The starting design is a 121-residue nanobody (VHH) directed at a NifU C-terminal domain-containing protein of the NIF iron-sulfur cluster assembly system, from unclassified Enterobacteriaceae. All structures and outcomes here come from computation, not from experiment.

Target sequence: MNKKIEQNNNIQKLETQIRSYIINIINPILLKHGGSLQLKTVTIEKVALVKFVGGCQGCAMSQHTLNNWIVKELLNNFTELTNVQDITIHDINHFTYYK

Starting binder: QVQLVESGGGLVQAGGSLRLSCTASGYSIRILGAAWYRQAPGKERELVAAILTGDRTFYADSVKGRFTISRDNTKNTVSLQMDSLKPEDTAVYYCNALLRDRETGESQVFWGQGTQVTVSS

In silico complex, binder last:
Amino acid sequence: MNKKIEQNNNIQKLETQIRSYIINIINPILLKHGGSLQLKTVTIEKVALVKFVGGCQGCAMSQHTLNNWIVKELLNNFTELTNVQDITIHDINHFTYYK
Amino acid sequence: QVQLVESGGGLVQAGGSLRLSCTASGYSIRILGAAWYRQAPGKERELVAAILTGDRTFYADSVKGRFTISRDNTKNTVSLQMDSLKPEDTAVYYCNALLRDRETGESQVFWGQGTQVTVSS
């Protein structure tokens, strides 16, 4: 019981730090291009479930290239994560994995 | 206790230069992604520059070409070189960084206390 509560608290701490990094560094960059990133949750397996909101109209860079870059940034900075999964509704049959 | 400490602020005439430094305390601490923010009186805090993993940099339009962000992993320092300073650059500058403890593997976001930059005409 105490170990399960302790593990959940550790996941919530990680989730809080990821949200803070997104708010302070990632989203100011994305907002210049009309988009933002939302962290939905960090699973017990330490997978960050993220959703990209909006996008870049008229930009030279593809949304795919931008999303790949952001996923790599999160994985490099939060080494406790096992994966980052893009759950944007645009492709509900698609599971995106970046490592 | 882990801290981010800014230094290098001060008073400078327009057209001058300053170099801000943000140093992380702790022998096992590594600076990951980092940014400089600034807040002028009566205004909201705004992103000035960021340096990400792999040394990719990003700049606010108002400072592009005049400011340069850099990271020195051997000194655990992120710096902001500010050239061609203007009175509108006057603000308190804050360092924000993700710090990883290499012994525990944990990463946490920290803010510095801020350093005043004043650019006179």
């Amino acid at each position: 019981m105490n170990k399960k509560i302790e593990q959940n608290n550790n996941i919530q701490k990680l989730e809080t730090q990821i949200r803070s990094y997104i708010i302070n560094i990632i989203n100011p960059i994305l907002l210049k291009h009309g988009g933002s990133l939302q962290l939905k949750t960090v699973t017990i397996e330490k997978v960050a479930l993220v959703k990209f909101v909006g996008g870049c109209q008229g930009c030279a860079m593809s949304q795919h290239t931008l999303n790949n870059w952001i996923v790599k940034e999160l994985l490099n900075n939060f080494t406790e994560l096992t994966n980052v999964q893009d759950i944007t509704i645009h492709d509900i049959n698609h599971f995106t994995y970046y490592k | 206790q882990v801290q981010l400490v800014e230094s290098g602020g001060g008073l400078v005439q327009a057209g001058g230069s300053l170099r801000l430094s943000c140093t992380a305390s702790g022998y096992s601490i590594r600076i990951l992604g980092a940014a400089w923010y600034r807040q002028a009186p009566g205004k909201e805090r705004e992103l000035v520059a960021a340096i990400l993993t792999g040394d990719r940099t990003f700049y606010a339009d108002s400072v592009k070409g005049r400011f340069t962000i850099s990271r020195d992993n051997t000194k655990n320092t992120v710096s902001l070189q500010m050239d061609s300073l203007k009175p509108e650059d006057t603000a308190v500058y804050y360092c924000n960084a993700l710090l990883r403890d290499r012994e525990t593997g944990e990463s946490q976001v920290f803010w510095g206390q801020g350093t005043q930059v004043t650019v006179s005409s």

Numbering runs sequentially along each chain, without an antibody scheme. The binder sits against a largely helical face. Its CDR3 lies along target Gln17, Ser20, Tyr21, Asn77 and Phe78, while CDR2 covers target Ile29, Trp69 and Glu73. From the framework, Tyr37 hydrogen-bonds to the backbone of target Asn24, Leu47 rests on target Pro28, and Asp61 forms a salt bridge with target Lys32.

Each variant mutates the template, meaning the best binder so far, and is compared with it.

## Variant 1: F58D, S107Q

Q: Binder Phe58 packs on target Ile29, and Ser107 contacts target Phe78 and hydrogen-bonds to the Asn77 backbone. Is binding predicted to be better or worse after F58D and S107Q?

A: Worse, apparently. Asp58 gains a salt bridge to target Lys32, but binder Asp61 loses its own. Gln107 only grazes the target, so the missing hydrogen bond may contribute.

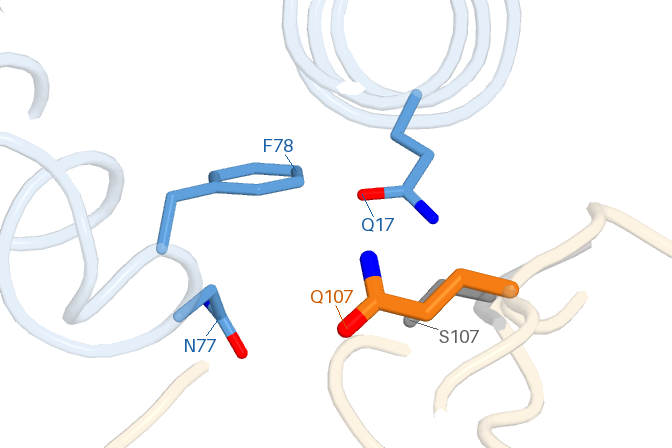
S107Q near target Gln17, Asn77 and Phe78, with the old binder laid onto the new pose (old side chain gray, new orange, target blue). Here and below, any dashes link polar atoms that lie close in one sampled model; some don't hold up in repeat predictions, and the text doesn't count them.

## Variant 2: L32Y, F58Q, R100S, V109I

Q: Binder Leu32 touches target Asn77, Phe58 touches Ile29, Arg100 grazes Asn76 and Thr79, and Val109 meets Gln17, Ser20 and Tyr21. Are L32Y, F58Q, R100S and V109I together a predicted improvement?

A: No, a step backward. Ser100 has no steady contact and binder Trp111 leaves target Asn24, but the other mutated residues keep their partners. The contacts reveal no clear cause.

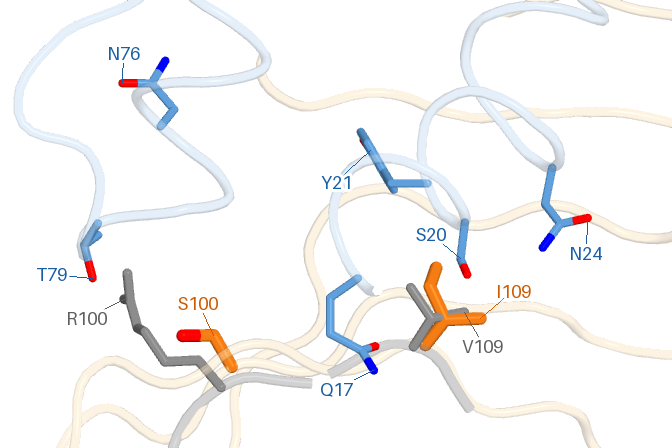
V109I and R100S with target Gln17, Ser20, Tyr21, Asn76 and Thr79.

## Variant 3: R56W

Q: Binder Arg56, in CDR2, packs on target Trp69. Identify the impact of R56W on predicted binding strength.

A: It is essentially unaffected. Trp56 keeps that contact and adds target Ile29, perhaps too lightly to matter.

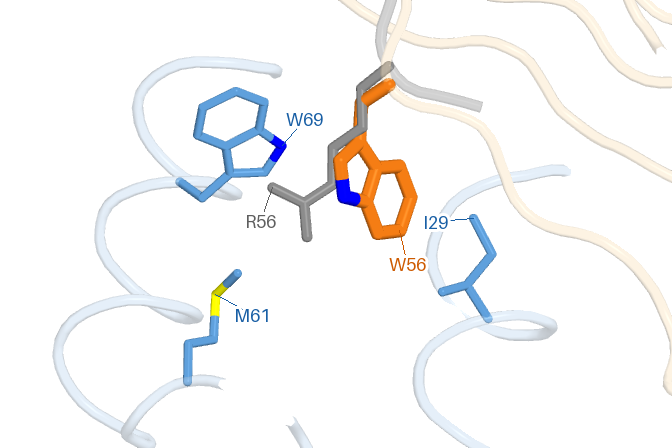
R56W with target Ile29, Met61 and Trp69.

## Variant 4: T53S, F58D

Q: Binder Thr53 skims target Glu73, Asn76 and Asn77, and Phe58 rests on Ile29. Do T53S and F58D leave the target bound more firmly in the model?

A: No, about as firmly. Ser53 hydrogen-bonds to target Glu73 and Asn77. Asp58 again takes target Lys32 from binder Asp61, which looks like an exchange of salt bridges with little net gain.

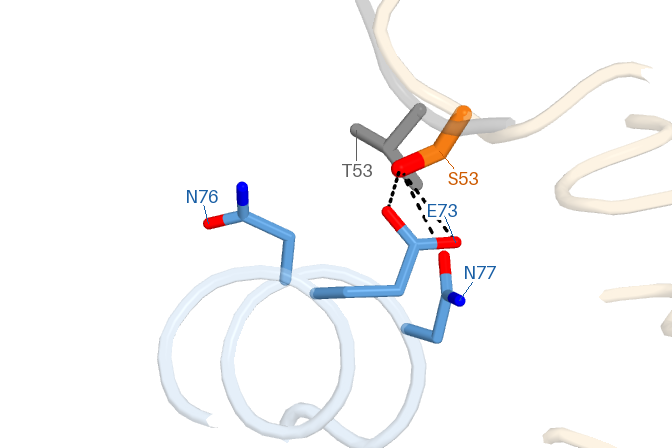
T53S with target Glu73, Asn76 and Asn77.

## Variant 5: T53S, E106F

Q: Binder Thr53 is only lightly engaged, and Glu106 in CDR3 forms a salt bridge with target Lys13. Evaluate T53S with E106F.

A: The pair is predicted to outperform the template and is carried forward. Ser53 again bonds to target Glu73 and Asn77, while Phe106 trades the salt bridge for packing on target Glu80. A small hydroxyl side chain may fit the polar patch better, and exposed salt bridges are often cheap to lose, but neither mutation is tested alone.

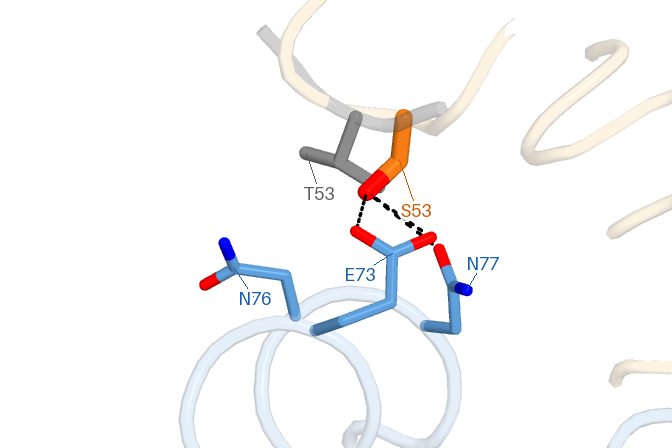
T53S beside target Glu73, Asn76 and Asn77.

## Variant 6: L32Q, A50Y, R56V, F58Y

Q: Binder Leu32 contacts target Asn77, Ala50 grazes Ile25 and Ile29, Arg56 contacts Trp69, and Phe58 meets Ile29 and Trp69. What verdict would you give L32Q, A50Y, R56V and F58Y?

A: Strongly unfavourable; predicted binding drops sharply. No reliable pose emerges. Tyrosine may crowd the space around Ala50, though any of the mutations could contribute.

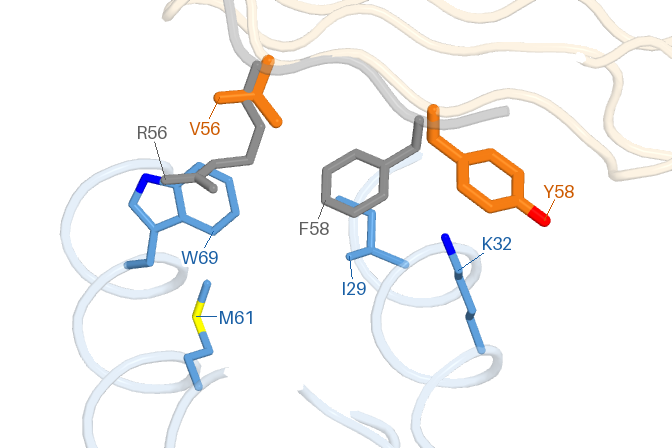
F58Y and R56V with target Ile29, Lys32, Met61 and Trp69.

## Variant 7: Y59F

Q: The backbone of binder Tyr59 hydrogen-bonds to target Lys32. Would the binder be expected to bind better or worse after Y59F?

A: Neither, it should be similar. Phe59 merely brushes target Lys32, suggesting that neither that bond nor the tyrosine hydroxyl matters much.

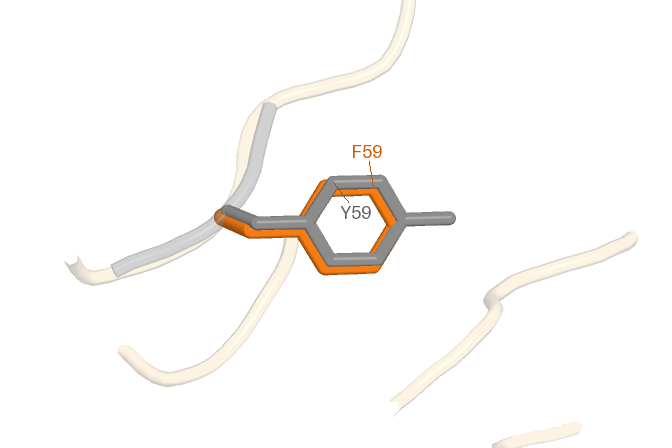
Y59F, with no target residue close enough to be drawn.

## Variant 8: L52D, Y59W, N96H, F106G

Q: Binder Leu52 packs on target Trp69 and Glu73, Tyr59 bonds to Lys32, Asn96 touches Asn24, and Phe106 touches Glu80. Are L52D, Y59W, N96H and F106G predicted to improve on the template?

A: No, a large step backward. Asp52 and His96 hydrogen-bond to target Trp69 and Asn24 respectively, but Trp59 and Gly106 make no steady contact. Asp52 also brings negative charge close to target Glu73. Repulsion and the lost Phe106 packing are both plausible causes.

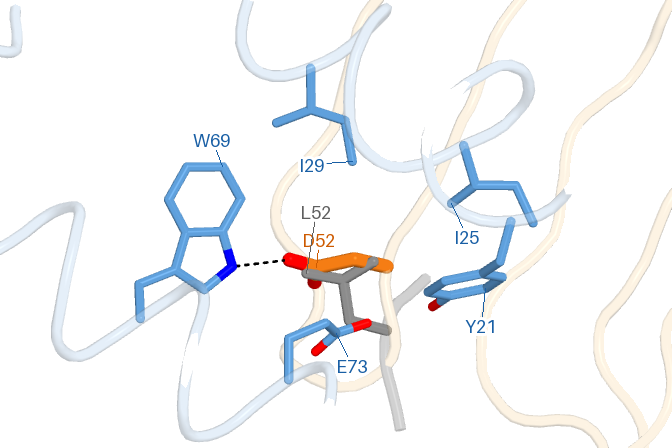
L52D among target Ile25, Ile29, Trp69 and Glu73.

## Variant 9: V109L

Q: Binder Val109 packs on target Ser20 and Tyr21, and its backbone hydrogen-bonds to Gln17. Identify the impact of V109L.

A: Predicted binding strength increases, and Leu109 joins the template. It keeps those contacts and reaches target Asn24. Its longer side chain probably fits the helix surface better, even though binder Ala35, Asn96 and Trp111 lose packing.

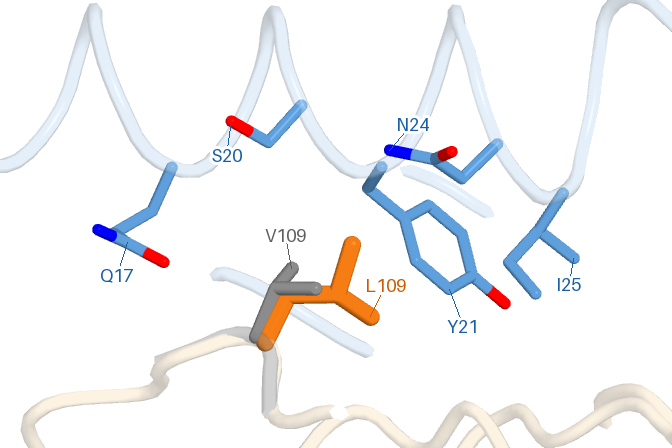
V109L against target Gln17, Ser20, Tyr21 and Asn24.

## Variant 10: R56W

Q: In the updated template, binder Arg56 still lies on target Trp69. Does R56W give a firmer predicted hold here?

A: No, much the same. Trp56 touches target Ile29 and Trp69, while binder Phe58 swaps Trp69 for Lys32. The two rings may be competing for one surface.

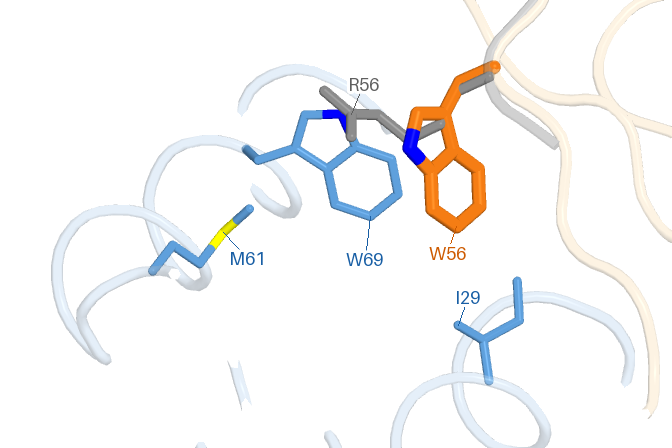
R56W near target Ile29, Met61 and Trp69.

## Variant 11: L52W, S53G, R100S, Q108L

Q: Binder Leu52 packs on target Ile29, Trp69 and Glu73, Ser53 bonds to Glu73, Arg100 bonds to the Asn76 backbone, and Gln108 touches Gln17. Evaluate L52W, S53G, R100S and Q108L.

A: The variant is predicted to underperform the template badly, and its placement is uncertain. Tryptophan may overfill the site at 52, and Gly53 lacks the bonding hydroxyl, but the effects cannot be separated.

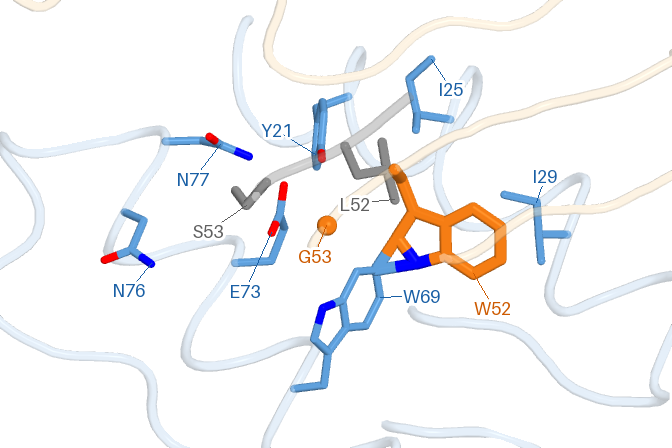
L52W and S53G with target Ile29, Trp69, Glu73 and Asn77.

## Variant 12: Y59P

Q: Binder Tyr59 now makes only glancing contact with target Lys32. What is your verdict on Y59P?

A: Neutral; predicted binding is flat. Pro59 is just as peripheral, so the aromatic ring appears dispensable for this interface.

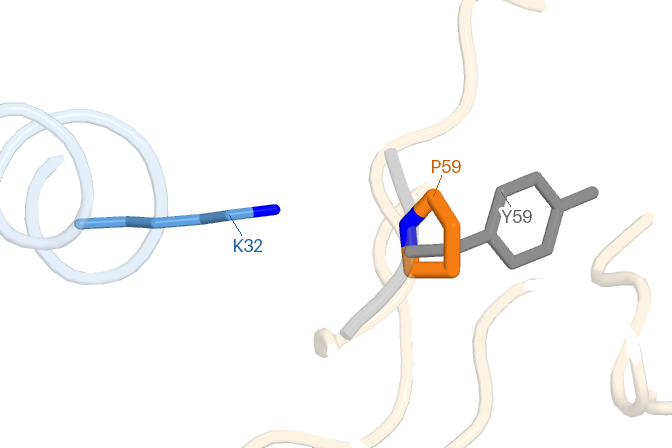
Y59P near target Lys32.

## Variant 13: R56W, Q108E

Q: Binder Arg56 contacts target Trp69, and Gln108 contacts target Gln17. Should binding be better or worse after R56W and Q108E?

A: Neither, the prediction is similar. Glu108 keeps the same contact, and its charge finds no partner. Trp56 adds target Ile29, but binder Leu52 loses Ile29 and Phe58 loses Trp69, so packing seems merely redistributed.

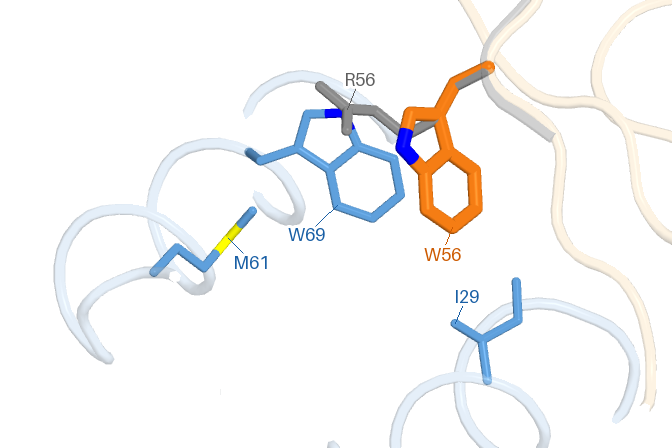
R56W beside target Ile29, Met61 and Trp69.

## Variant 14: G33Y

Q: Binder Gly33, in CDR1, lightly touches target Tyr21 and Asn77. Is G33Y predicted to be an improvement?

A: No, a major setback, with no trustworthy pose. Glycine has no side chain, and there is probably no room for a ring where the binder lies so close to the target.

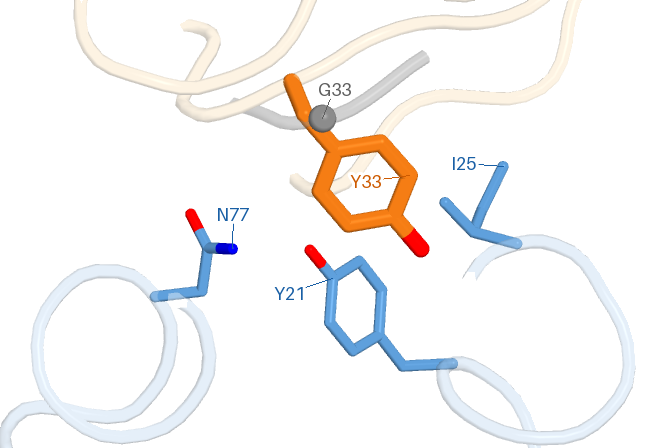
G33Y with target Tyr21, Ile25 and Asn77.

## Variant 15: I29R, R56W

Q: Binder Ile29, in CDR1, has no steady target contact, and Arg56 rests on target Trp69. What impact do I29R and R56W have?

A: Predicted binding strength hardly changes. Arg29 remains unengaged. Trp56 packs on target Met61 and Trp69, a gain possibly offset by binder Leu52 leaving target Ile29.

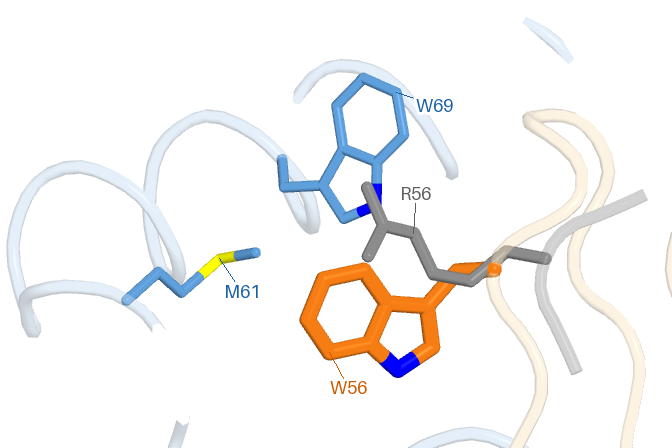
R56W with target Met61 and Trp69.

## Variant 16: R56V

Q: Binder Arg56 offers target Trp69 a long, charged side chain. Does R56V leave the target held more firmly?

A: No, just as firmly in the model. Val56 still packs on Trp69, so this contact apparently needs neither length nor charge.

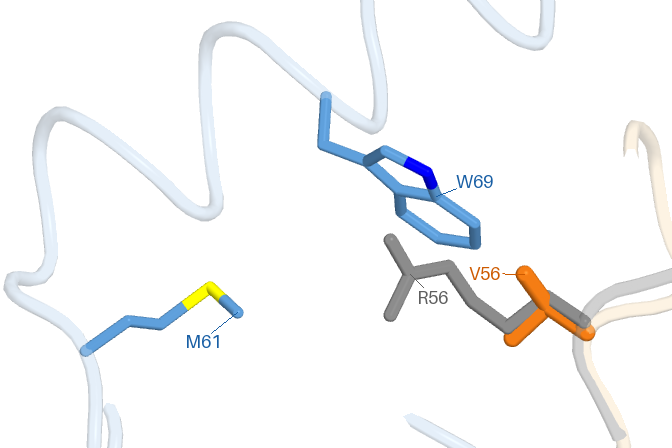
R56V with target Met61 and Trp69.

## Variant 17: G33Y, F58Y

Q: Binder Gly33 skims target Tyr21 and Asn77, and Phe58 packs on target Ile29 and Trp69. Evaluate G33Y with F58Y.

A: It is predicted to fall far short of the template, and no dependable pose is found. G33Y does this alone, so the result says little about Tyr58.

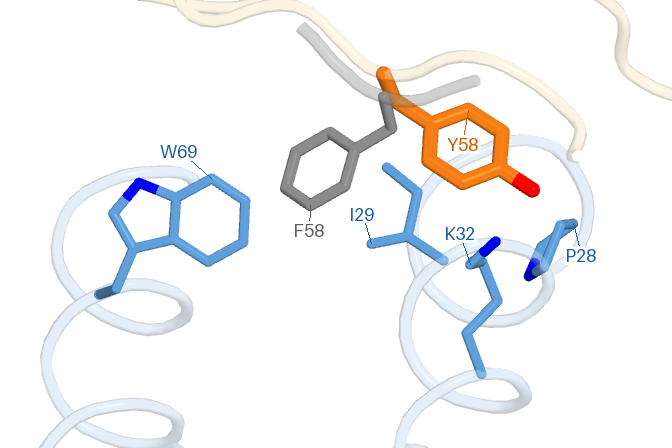
F58Y with target Pro28, Ile29, Lys32 and Trp69.

## Variant 18: D55G, R56W, F58G, R100Y

Q: Binder Asp55 has no steady contact, Arg56 touches target Trp69, Phe58 touches Ile29 and Trp69, and Arg100 bonds to the Asn76 backbone. What verdict would you give D55G, R56W, F58G and R100Y?

A: Favourable; predicted binding goes up, and all are kept. Trp56 now lies against target Ile29, Leu30, His33 and Leu66, while both new glycines hardly touch the target. Binder Leu52 gains target Ile25 and Ile26, and Tyr100 packs on target Thr79. Since R56W is neutral on earlier templates, the glycines may supply the room and flexibility it needs to reach this largely hydrophobic patch. That is an inference, and Tyr100 may also contribute.

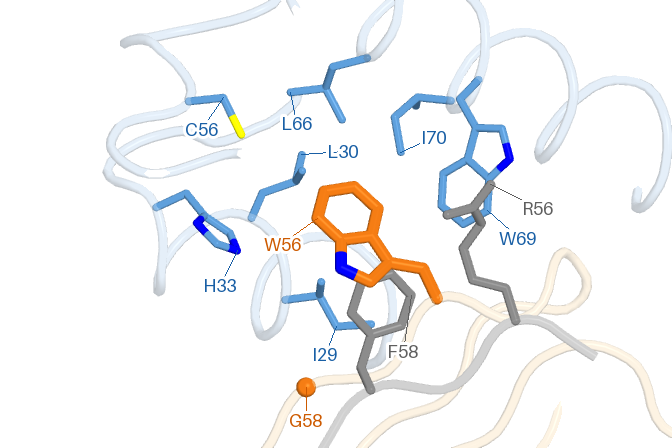
R56W and F58G with target Ile29, Leu30, His33, Leu66 and Trp69.

## The final design

Variant 18 is the best overall, with a confidently modelled interface and far better predicted binding than the start. It carries T53S, D55G, R56W, F58G, R100Y, E106F and V109L.

Final binder: QVQLVESGGGLVQAGGSLRLSCTASGYSIRILGAAWYRQAPGKERELVAAILSGGWTGYADSVKGRFTISRDNTKNTVSLQMDSLKPEDTAVYYCNALLYDRETGFSQLFWGQGTQVTVSS

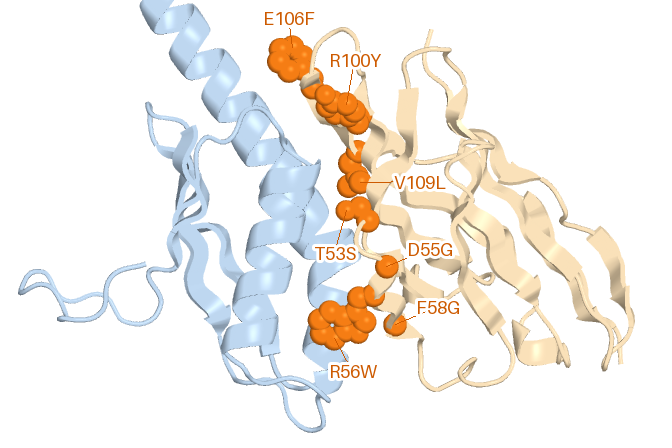
The final complex, with the target pale blue, the binder pale orange and the side chains that differ from the start as orange spheres.

## What this target wants

In CDR2, the predictions favor hydrophobic packing around target Ile29: leucine at binder position 52, and tryptophan at 56 in the company of glycines at 55 and 58. Beside these, a small hydrogen-bonding serine at 53 suits target Glu73 and Asn77.

In CDR3, they favor leucine at 109 along target Ser20, Tyr21 and Asn24, the one gain traced to a single mutation. Aromatics at 100 and 106 meet target Thr79 and Glu80, though each arrives alongside other changes. Binder Leu98 and Ser107 hold the region around target Asn77 and Phe78, and framework Tyr37, Leu47 and Asp61 retain their starting contacts. Positions 29 and 59 appear to offer little.

The predictions argue most clearly against bulk at binder position 33. Evidence from combined mutations also cautions against large rings at 50 or 52, negative charge at 52 beside target Glu73, and lengthening Ser107. Aspartate at 58 only takes over a salt bridge the binder already has.